Client: The target is the Pasteurellaceae sulfur relay protein TusB/DsrH: MLYTLSKAQYDLNELTPILAQITENDALVLWQDGVLLAVKYPQLFTKISHLFILTNDIEARGLSPLFKSITLTEFVKITETFYPQVAL

The starting binder is a nanobody: EVQLVESGGGLVQPGGSLRLSCAASGFTLKKTTDIGWVRRAPGKGEELVARILPLLDRTSYADSVKGRFTISADISKNTAYLQMNSLRVEDTAVYYCARLPGSGLLDSIDADYWGQGTLVTVSS

Folding the sequences together gives this model.
Amino acid sequence: MLYTLSKAQYDLNELTPILAQITENDALVLWQDGVLLAVKYPQLFTKISHLFILTNDIEARGLSPLFKSITLTEFVKITETFYPQVAL
Amino acid sequence: EVQLVESGGGLVQPGGSLRLSCAASGFTLKKTTDIGWVRRAPGKGEELVARILPLLDRTSYADSVKGRFTISADISKNTAYLQMNSLRVEDTAVYYCARLPGSGLLDSIDADYWGQGTLVTVSS
């Protein structure tokens, strides 16, 4: 499964159980405003086996990446490995 | 029973080459596995010298080894490699293979699993 987070704000009571279901066979991508979640709540993501942050979105917001960042081309490779996609 | 076992270390003269191997057991290296080589020289901290994520064909190197060291992975042999060329005395260290977490902080060398290390000595 490929999970994506694109919003700056989520109900953490609803999001936390969903993130807890992510396994080593899944990936999580933070993109668009979702990159802010890694800065605001880094502790949510430290146990996810395959976490990626879109470089263009972190740089556009003037942030330094705390976690591994990827290009759009690399994101395409991730979608070919982890499927189906679930937008959260 | 998860193990990473390094081999290929030894004594070499400056300008020489060594190839380090890291055989995984108890788990399978996948193209999604993030693997690194970390070295510790006497009296110094740990340095991440090379990192590979095969899924993205992404490699990165410490500035001190760029152009001289090459990391690779052979998924079919469950093994990662570090080719070290143009070795210098300052490359003398114990070299550790590590499986790095995909969600690890960029400047962190926290690893899920560490090897026992292999000694590389560069001396004339």
């Amino acid at each position: 499964m490929l999970y994506t987070l694109s919003k700056a704000q989520y109900d953490l009571n609803e999001l936390t159980p969903i993130l807890a279901q992510i396994t080593e066979n899944d990936a999580l991508v933070l993109w668009q405003d979702g990159v802010l979640l890694a800065v605001k709540y880094p502790q949510l993501f430290t146990k996810i086996s395959h976490l990626f942050i879109l470089t263009n979105d972190i740089e556009a917001r003037g942030l330094s990446p705390l976690f591994k960042s990827i290009t759009l081309t690399e994101f395409v490779k991730i979608t070919e490995t982890f499927y189906p996609q679930v937008a959260l | 029973e998860v193990q990473l076992v390094e081999s290929g270390g030894g004594l070499v003269q400056p300008g020489g080459s060594l190839r380090l191997s890291c055989a995984a057991s108890g788990f399978t290296l996948k193209k999604t596995t993030d693997i690194g080589w970390v070295r510790r020289a006497p009296g110094k901290g740990e340095e991440l010298v090379a990192r590979i994520l095969p899924l993205l064909d992404r490699t990165s190197y410490a500035d001190s080894v760029k152009g001289r060291f090459t990391i690779s992975a052979d998924i079919s042999k469950n093994t990662a490699y570090l080719q070290m060329n143009s070795l210098r005395v300052e490359d003398t260290a114990v070299y550790y293979c590590a499986r790095l977490p995909g969600s690890g902080l960029l400047d962190s060398i926290d690893a899920d699993y560490w090897g026992q290390g292999t000694l590389v000595t560069v001396s004339s």

Where do they meet?

Consultant: With each chain numbered sequentially, not by an antibody scheme, the binder's CDR2 loop lies against the target helix carrying Glu74, Lys77 and Ile78. CDR3 meets the target loops around Ile48 and Phe67, and CDR1 reaches target Lys68 and Phe82. All structures and binding outcomes here are computed, not measured.

Client: Binder Leu106, in CDR3, rests on target Pro65, Leu66 and Phe67, with a backbone hydrogen bond to Leu66. What's the likely effect of p.Leu106Phe?

Consultant: Likely no real change, so the start remains the baseline. Phenylalanine leaves that patch for target Lys68, suggesting the leucine's contacts are replaceable.

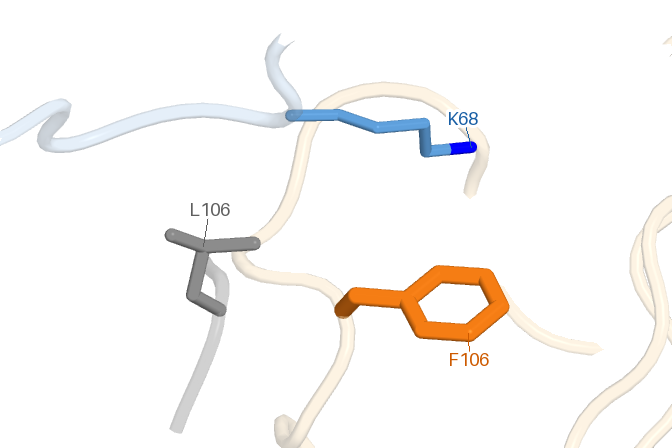
The p.Leu106Phe site, with the old binder overlaid on the new pose, the old side chain gray, the new one orange and target Lys68 blue. In every panel, a dashed line is a polar contact in that particular model; the discussion ignores those that don't recur across predictions.

Client: Should p.Leu106Asp, replacing the same leucine, bind worse than the baseline?

Consultant: No, it is predicted to bind better and becomes the baseline. Aspartate forms a salt bridge with target Lys68, plausibly offsetting repulsion between that lysine and nearby binder Arg51 and Arg58. Elsewhere, binder Lys31 gains a hydrogen bond to target Thr81, while binder Ser103 loses one to target Thr46.

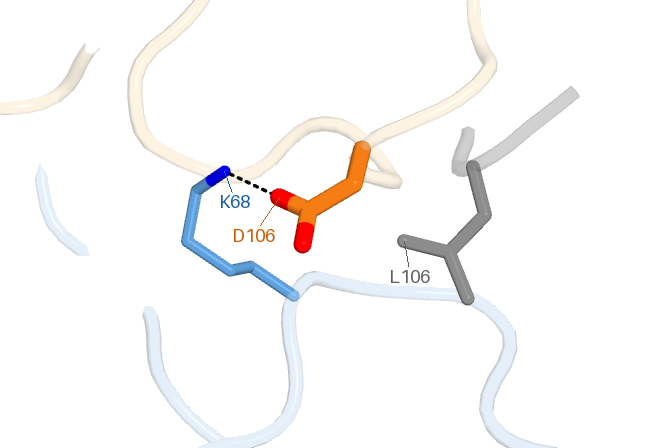
Overlaid poses for p.Leu106Asp beside target Lys68.

Client: In CDR2, Arg58 makes a salt bridge with target Glu74 and a hydrogen bond to the backbone of target Ser69. Does p.Arg58Thr bind less or more avidly?

Consultant: Far less avidly, by prediction. No reliable bound arrangement emerges, but threonine is presumably unable to replace those bonds, being short and uncharged.

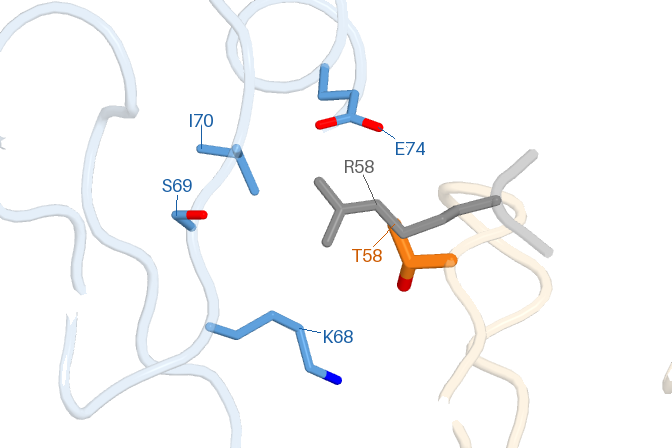
Mutation p.Arg58Thr near target Lys68, Ser69 and Glu74.

Client: Leu56, also in CDR2, nestles against target Glu74 and Ile78, and its backbone bonds to target Lys77. Is p.Leu56Tyr neutral?

Consultant: No, it's predicted to be very detrimental. The complex is too uncertain to read contacts from; the larger ring may fit poorly against the helix.

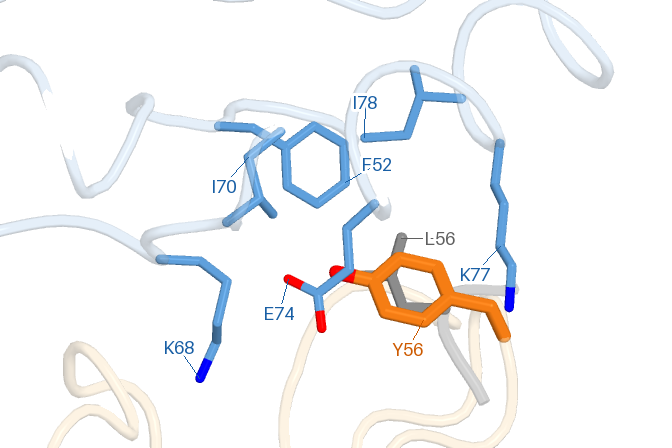
Mutation p.Leu56Tyr facing target Glu74, Lys77 and Ile78.

Client: The backbone of CDR3's Gly104 hydrogen-bonds to target Lys68. With p.Gly104Asp, is binding tightened or loosened?

Consultant: Loosened, by the look of the model. Aspartate only grazes the lysine, forming no salt bridge. Binder Thr32 and Leu55 gain packing, but binder Lys31 loses hold of target Thr81. Perhaps a second acid near binder Asp106 shifts the fit unfavorably.

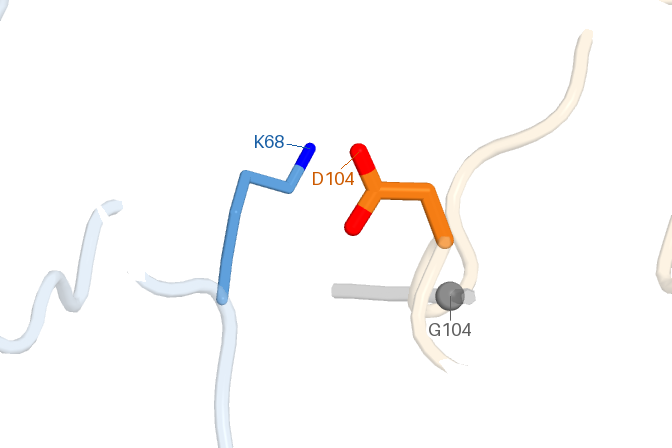
Overlaid poses for p.Gly104Asp near target Lys68.

Client: Back at binder Leu56, against target Glu74 and Ile78, what's the likely effect of p.Leu56Gln?

Consultant: Likely a large loss in binding, with no trustworthy placement on the target. Glutamine is near leucine in size but polar, which suggests this spot needs a hydrophobic side chain.

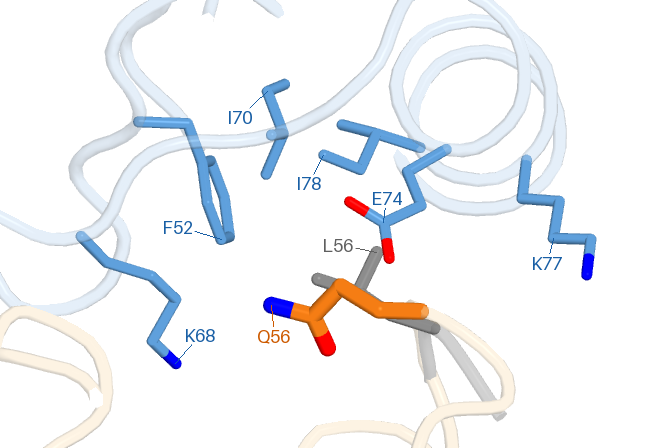
Mutation p.Leu56Gln among target Ile70, Glu74 and Ile78.

Client: In CDR3, Ser103 touches target Leu51 and pairs backbone to backbone with target Lys68. Should p.Ser103Phe bind worse?

Consultant: Yes, it is expected to be worse than the baseline. The backbone bond survives, but the ring lies on target Phe67 instead of Leu51, and binder Leu105 loses target Leu66. A rigid ring may nudge the loop aside.

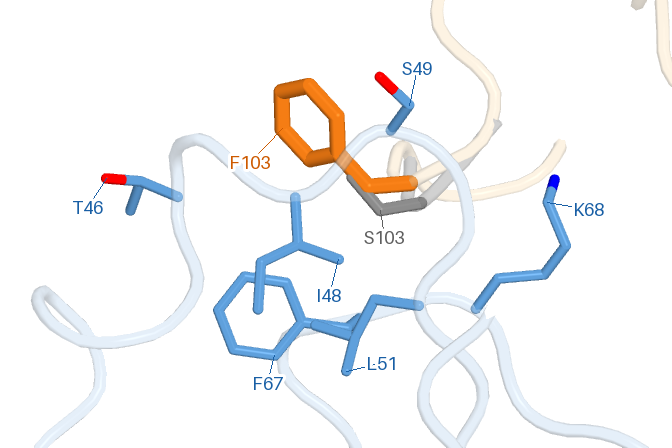
Mutation p.Ser103Phe with target Leu51, Phe67 and Lys68.

Client: And does p.Ser103Asn, at that same serine, bind less or more avidly?

Consultant: More avidly in the prediction, so it joins Asp106 in the baseline. Asparagine keeps both contacts, adds packing against target Phe67 and hydrogen-bonds to the backbone of target Ile48. Its amide seems to have the reach and polarity to link the two target loops.

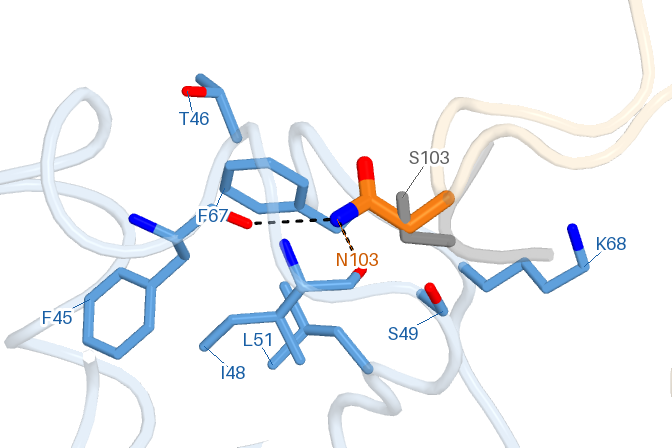
Mutation p.Ser103Asn with target Ile48, Leu51 and Phe67.

Client: Binder Arg58 still holds target Ser69 and Glu74. Is p.Arg58Ser a neutral change?

Consultant: No, it's computed to be strongly detrimental. Serine hardly reaches target Glu74, and the Ser69 bond disappears. Binder Leu56 also loses its bond to target Lys77, though binder Gly102 gains one to target Ser49. As with threonine, arginine's length and charge appear to be missed.

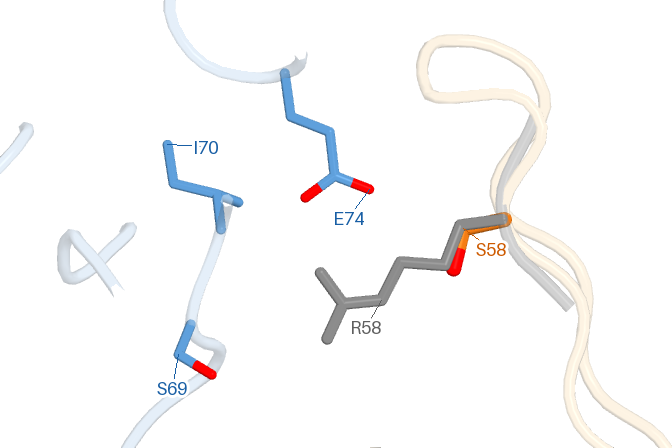
Mutation p.Arg58Ser beside target Ser69, Ile70 and Glu74.

Client: Binder Asn103 contacts target Ile48, Leu51, Phe67 and Lys68. Does p.Asn103Arg tighten or loosen binding?

Consultant: Seemingly neither, as modelled, so asparagine stays. Arginine keeps those contacts and adds hydrogen bonds to the backbones of target Thr46 and Ser49. The cost of ordering a long, flexible side chain may cancel the gain.

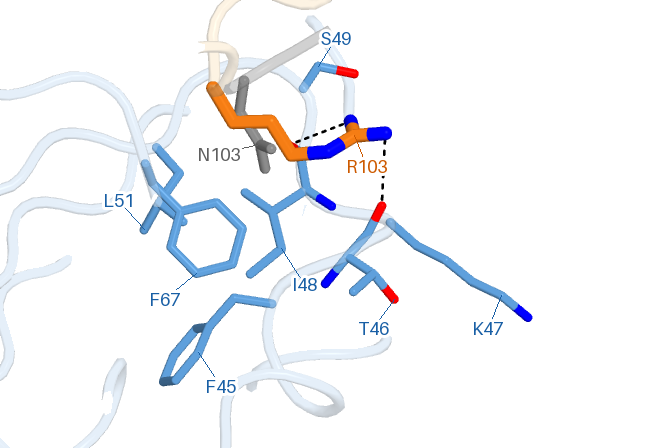
Mutation p.Asn103Arg among target Thr46, Ile48, Ser49 and Phe67.

Client: On this newer baseline, binder Leu56 still meets target Glu74, Lys77 and Ile78. What's the likely effect of p.Leu56Tyr now?

Consultant: Again, likely a large loss. Tyrosine lies against all three, but the backbone hydrogen bond to target Lys77 is gone. Its bulk may keep CDR2 from seating properly.

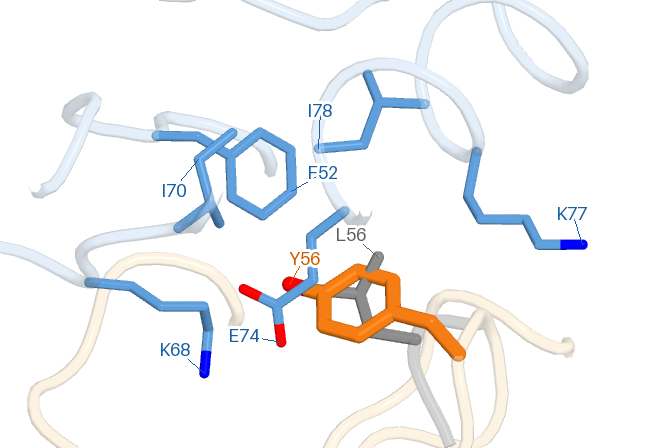
Mutation p.Leu56Tyr against target Glu74, Lys77 and Ile78.

Client: Binder Gly104 now only brushes target Lys68. Should p.Gly104Trp bind worse than the baseline?

Consultant: Yes, far worse, according to the prediction. Tryptophan gains packing against target Thr46 and Phe67, so the contacts don't explain the loss. Accommodating such a large ring may strain the loop.

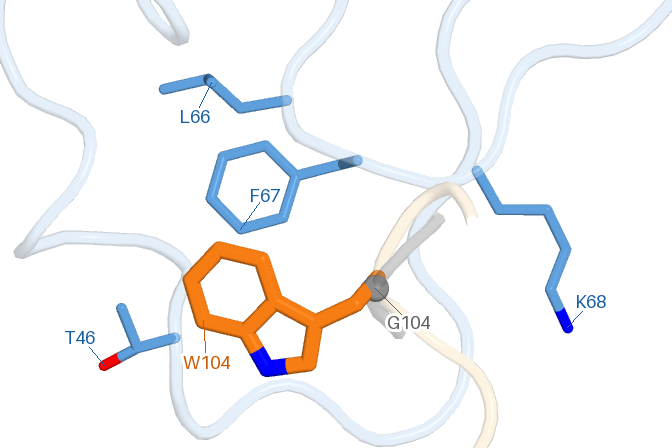
Mutation p.Gly104Trp with target Thr46 and Phe67.

Client: Next along CDR3, Leu105 leans on target Leu66 and Phe67. Does p.Leu105Met bind less or more avidly?

Consultant: About equally avidly, as computed, and leucine stays. Methionine covers the same two residues, so this greasy patch apparently accepts either hydrophobic chain.

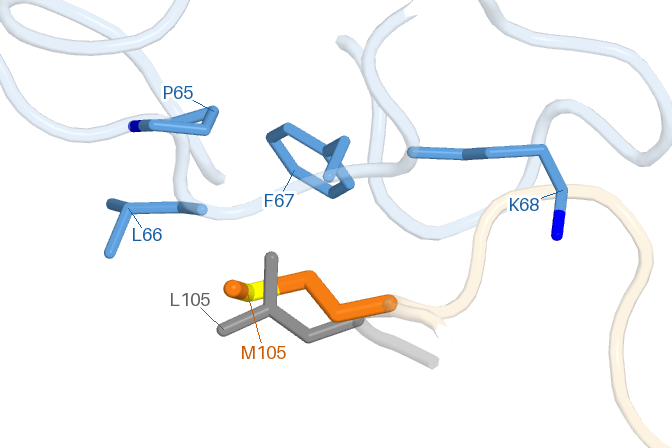
Mutation p.Leu105Met beside target Leu66 and Phe67.

Client: Returning to binder Gly104 and its faint contact with target Lys68, is p.Gly104Gln neutral?

Consultant: Yes, predicted neutral, and glycine is kept. Glutamine bonds to that lysine through its own backbone. Glycine therefore seems dispensable, and the earlier losses here more plausibly reflect aspartate's charge and tryptophan's bulk.

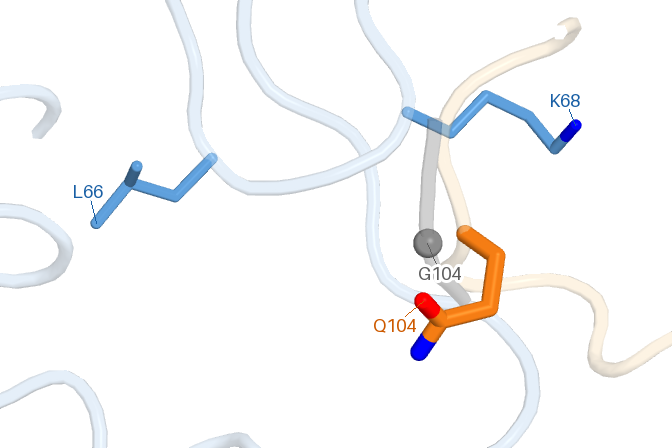
Mutation p.Gly104Gln near target Leu66 and Lys68.

Client: Gly102, in CDR3, also has only a glancing contact with target Lys68. With p.Gly102Thr, is binding tightened or loosened?

Consultant: Tightened, going by the model, and this variant becomes the baseline. Threonine settles against target His50 and Phe52. Binder Thr32, Leu55 and Leu56 also gain contacts with target His50, Phe52 and Ile70, respectively. A small branched side chain probably fills a gap, letting the neighboring loops close in.

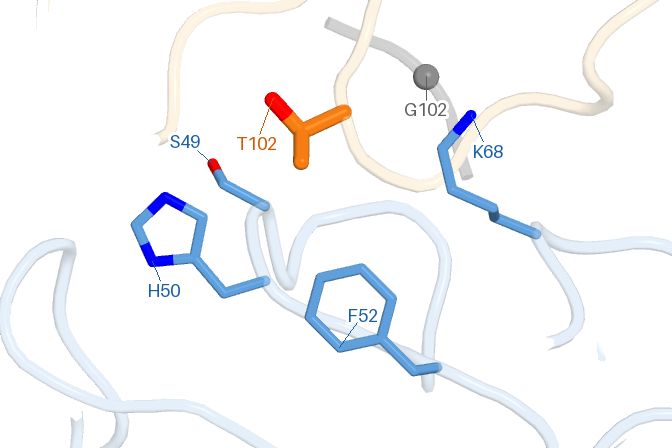
Overlaid poses for p.Gly102Thr beside target His50 and Phe52.

Client: Leu100, in CDR3, has no consistent contact with the target. What's the likely effect of p.Leu100Phe?

Consultant: Likely no real change, so the baseline stands. Although binder Leu55 picks up target Ile78, phenylalanine itself finds no lasting partner, presumably because it lies outside the interface.

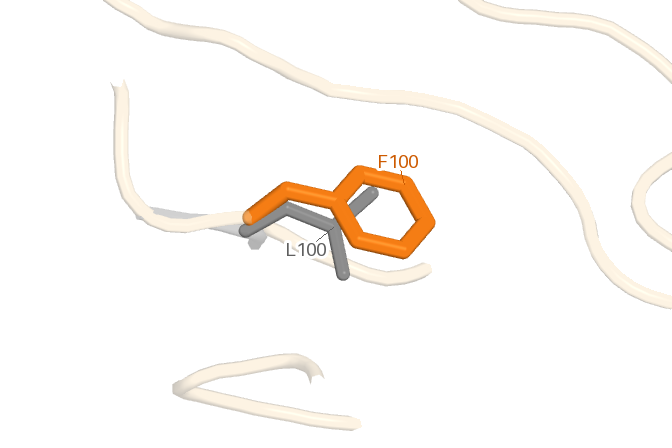
Mutation p.Leu100Phe, with no target residue close enough to draw.

Client: Which design comes out best overall?

Consultant: The one combining p.Gly102Thr, p.Ser103Asn and p.Leu106Asp. It is predicted to bind far better than the start, with a confidently modelled interface.

Its sequence is: EVQLVESGGGLVQPGGSLRLSCAASGFTLKKTTDIGWVRRAPGKGEELVARILPLLDRTSYADSVKGRFTISADISKNTAYLQMNSLRVEDTAVYYCARLPTNGLDDSIDADYWGQGTLVTVSS

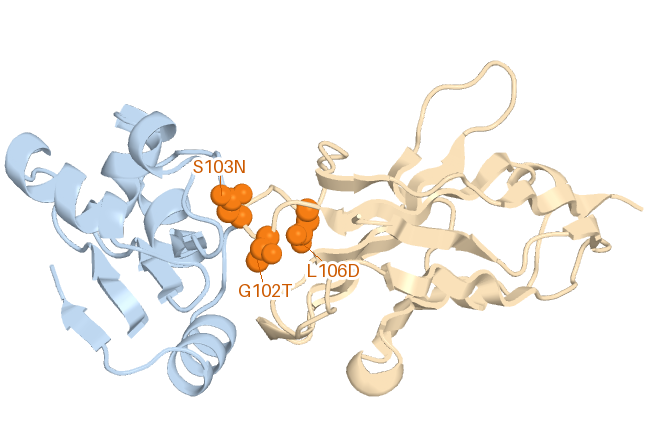
The final complex, with the target pale blue, the binder pale orange and side chains that differ from the start as orange spheres.

Client: So what does this target want from a binder?

Consultant: In CDR2, the predictions favor two anchors on the target helix: a medium-sized hydrophobic residue, Leu56, against target Ile70, Glu74 and Ile78, and a long, positive one, Arg58, reaching target Glu74 and Ser69. Binder Asp57 and Asp34 form salt bridges with target Lys77 and Lys68, respectively, though no variant tests them.

In CDR3, they favor a small side chain like threonine at 102 against target His50 and Phe52, and a hydrogen-bond donor at 103, asparagine or arginine, that reaches the backbone of target Ile48. Leucine or methionine suits binder position 105, over target Leu66 and Phe67, and aspartate at 106 pairs with target Lys68.

They argue against short, uncharged replacements for binder Arg58, tyrosine or glutamine at 56, phenylalanine at 103, and aspartate or tryptophan at 104. Extra contacts alone do not ensure better predicted binding, and charge needs placing precisely: the aspartate that is favored at 106 is disfavored just two positions away.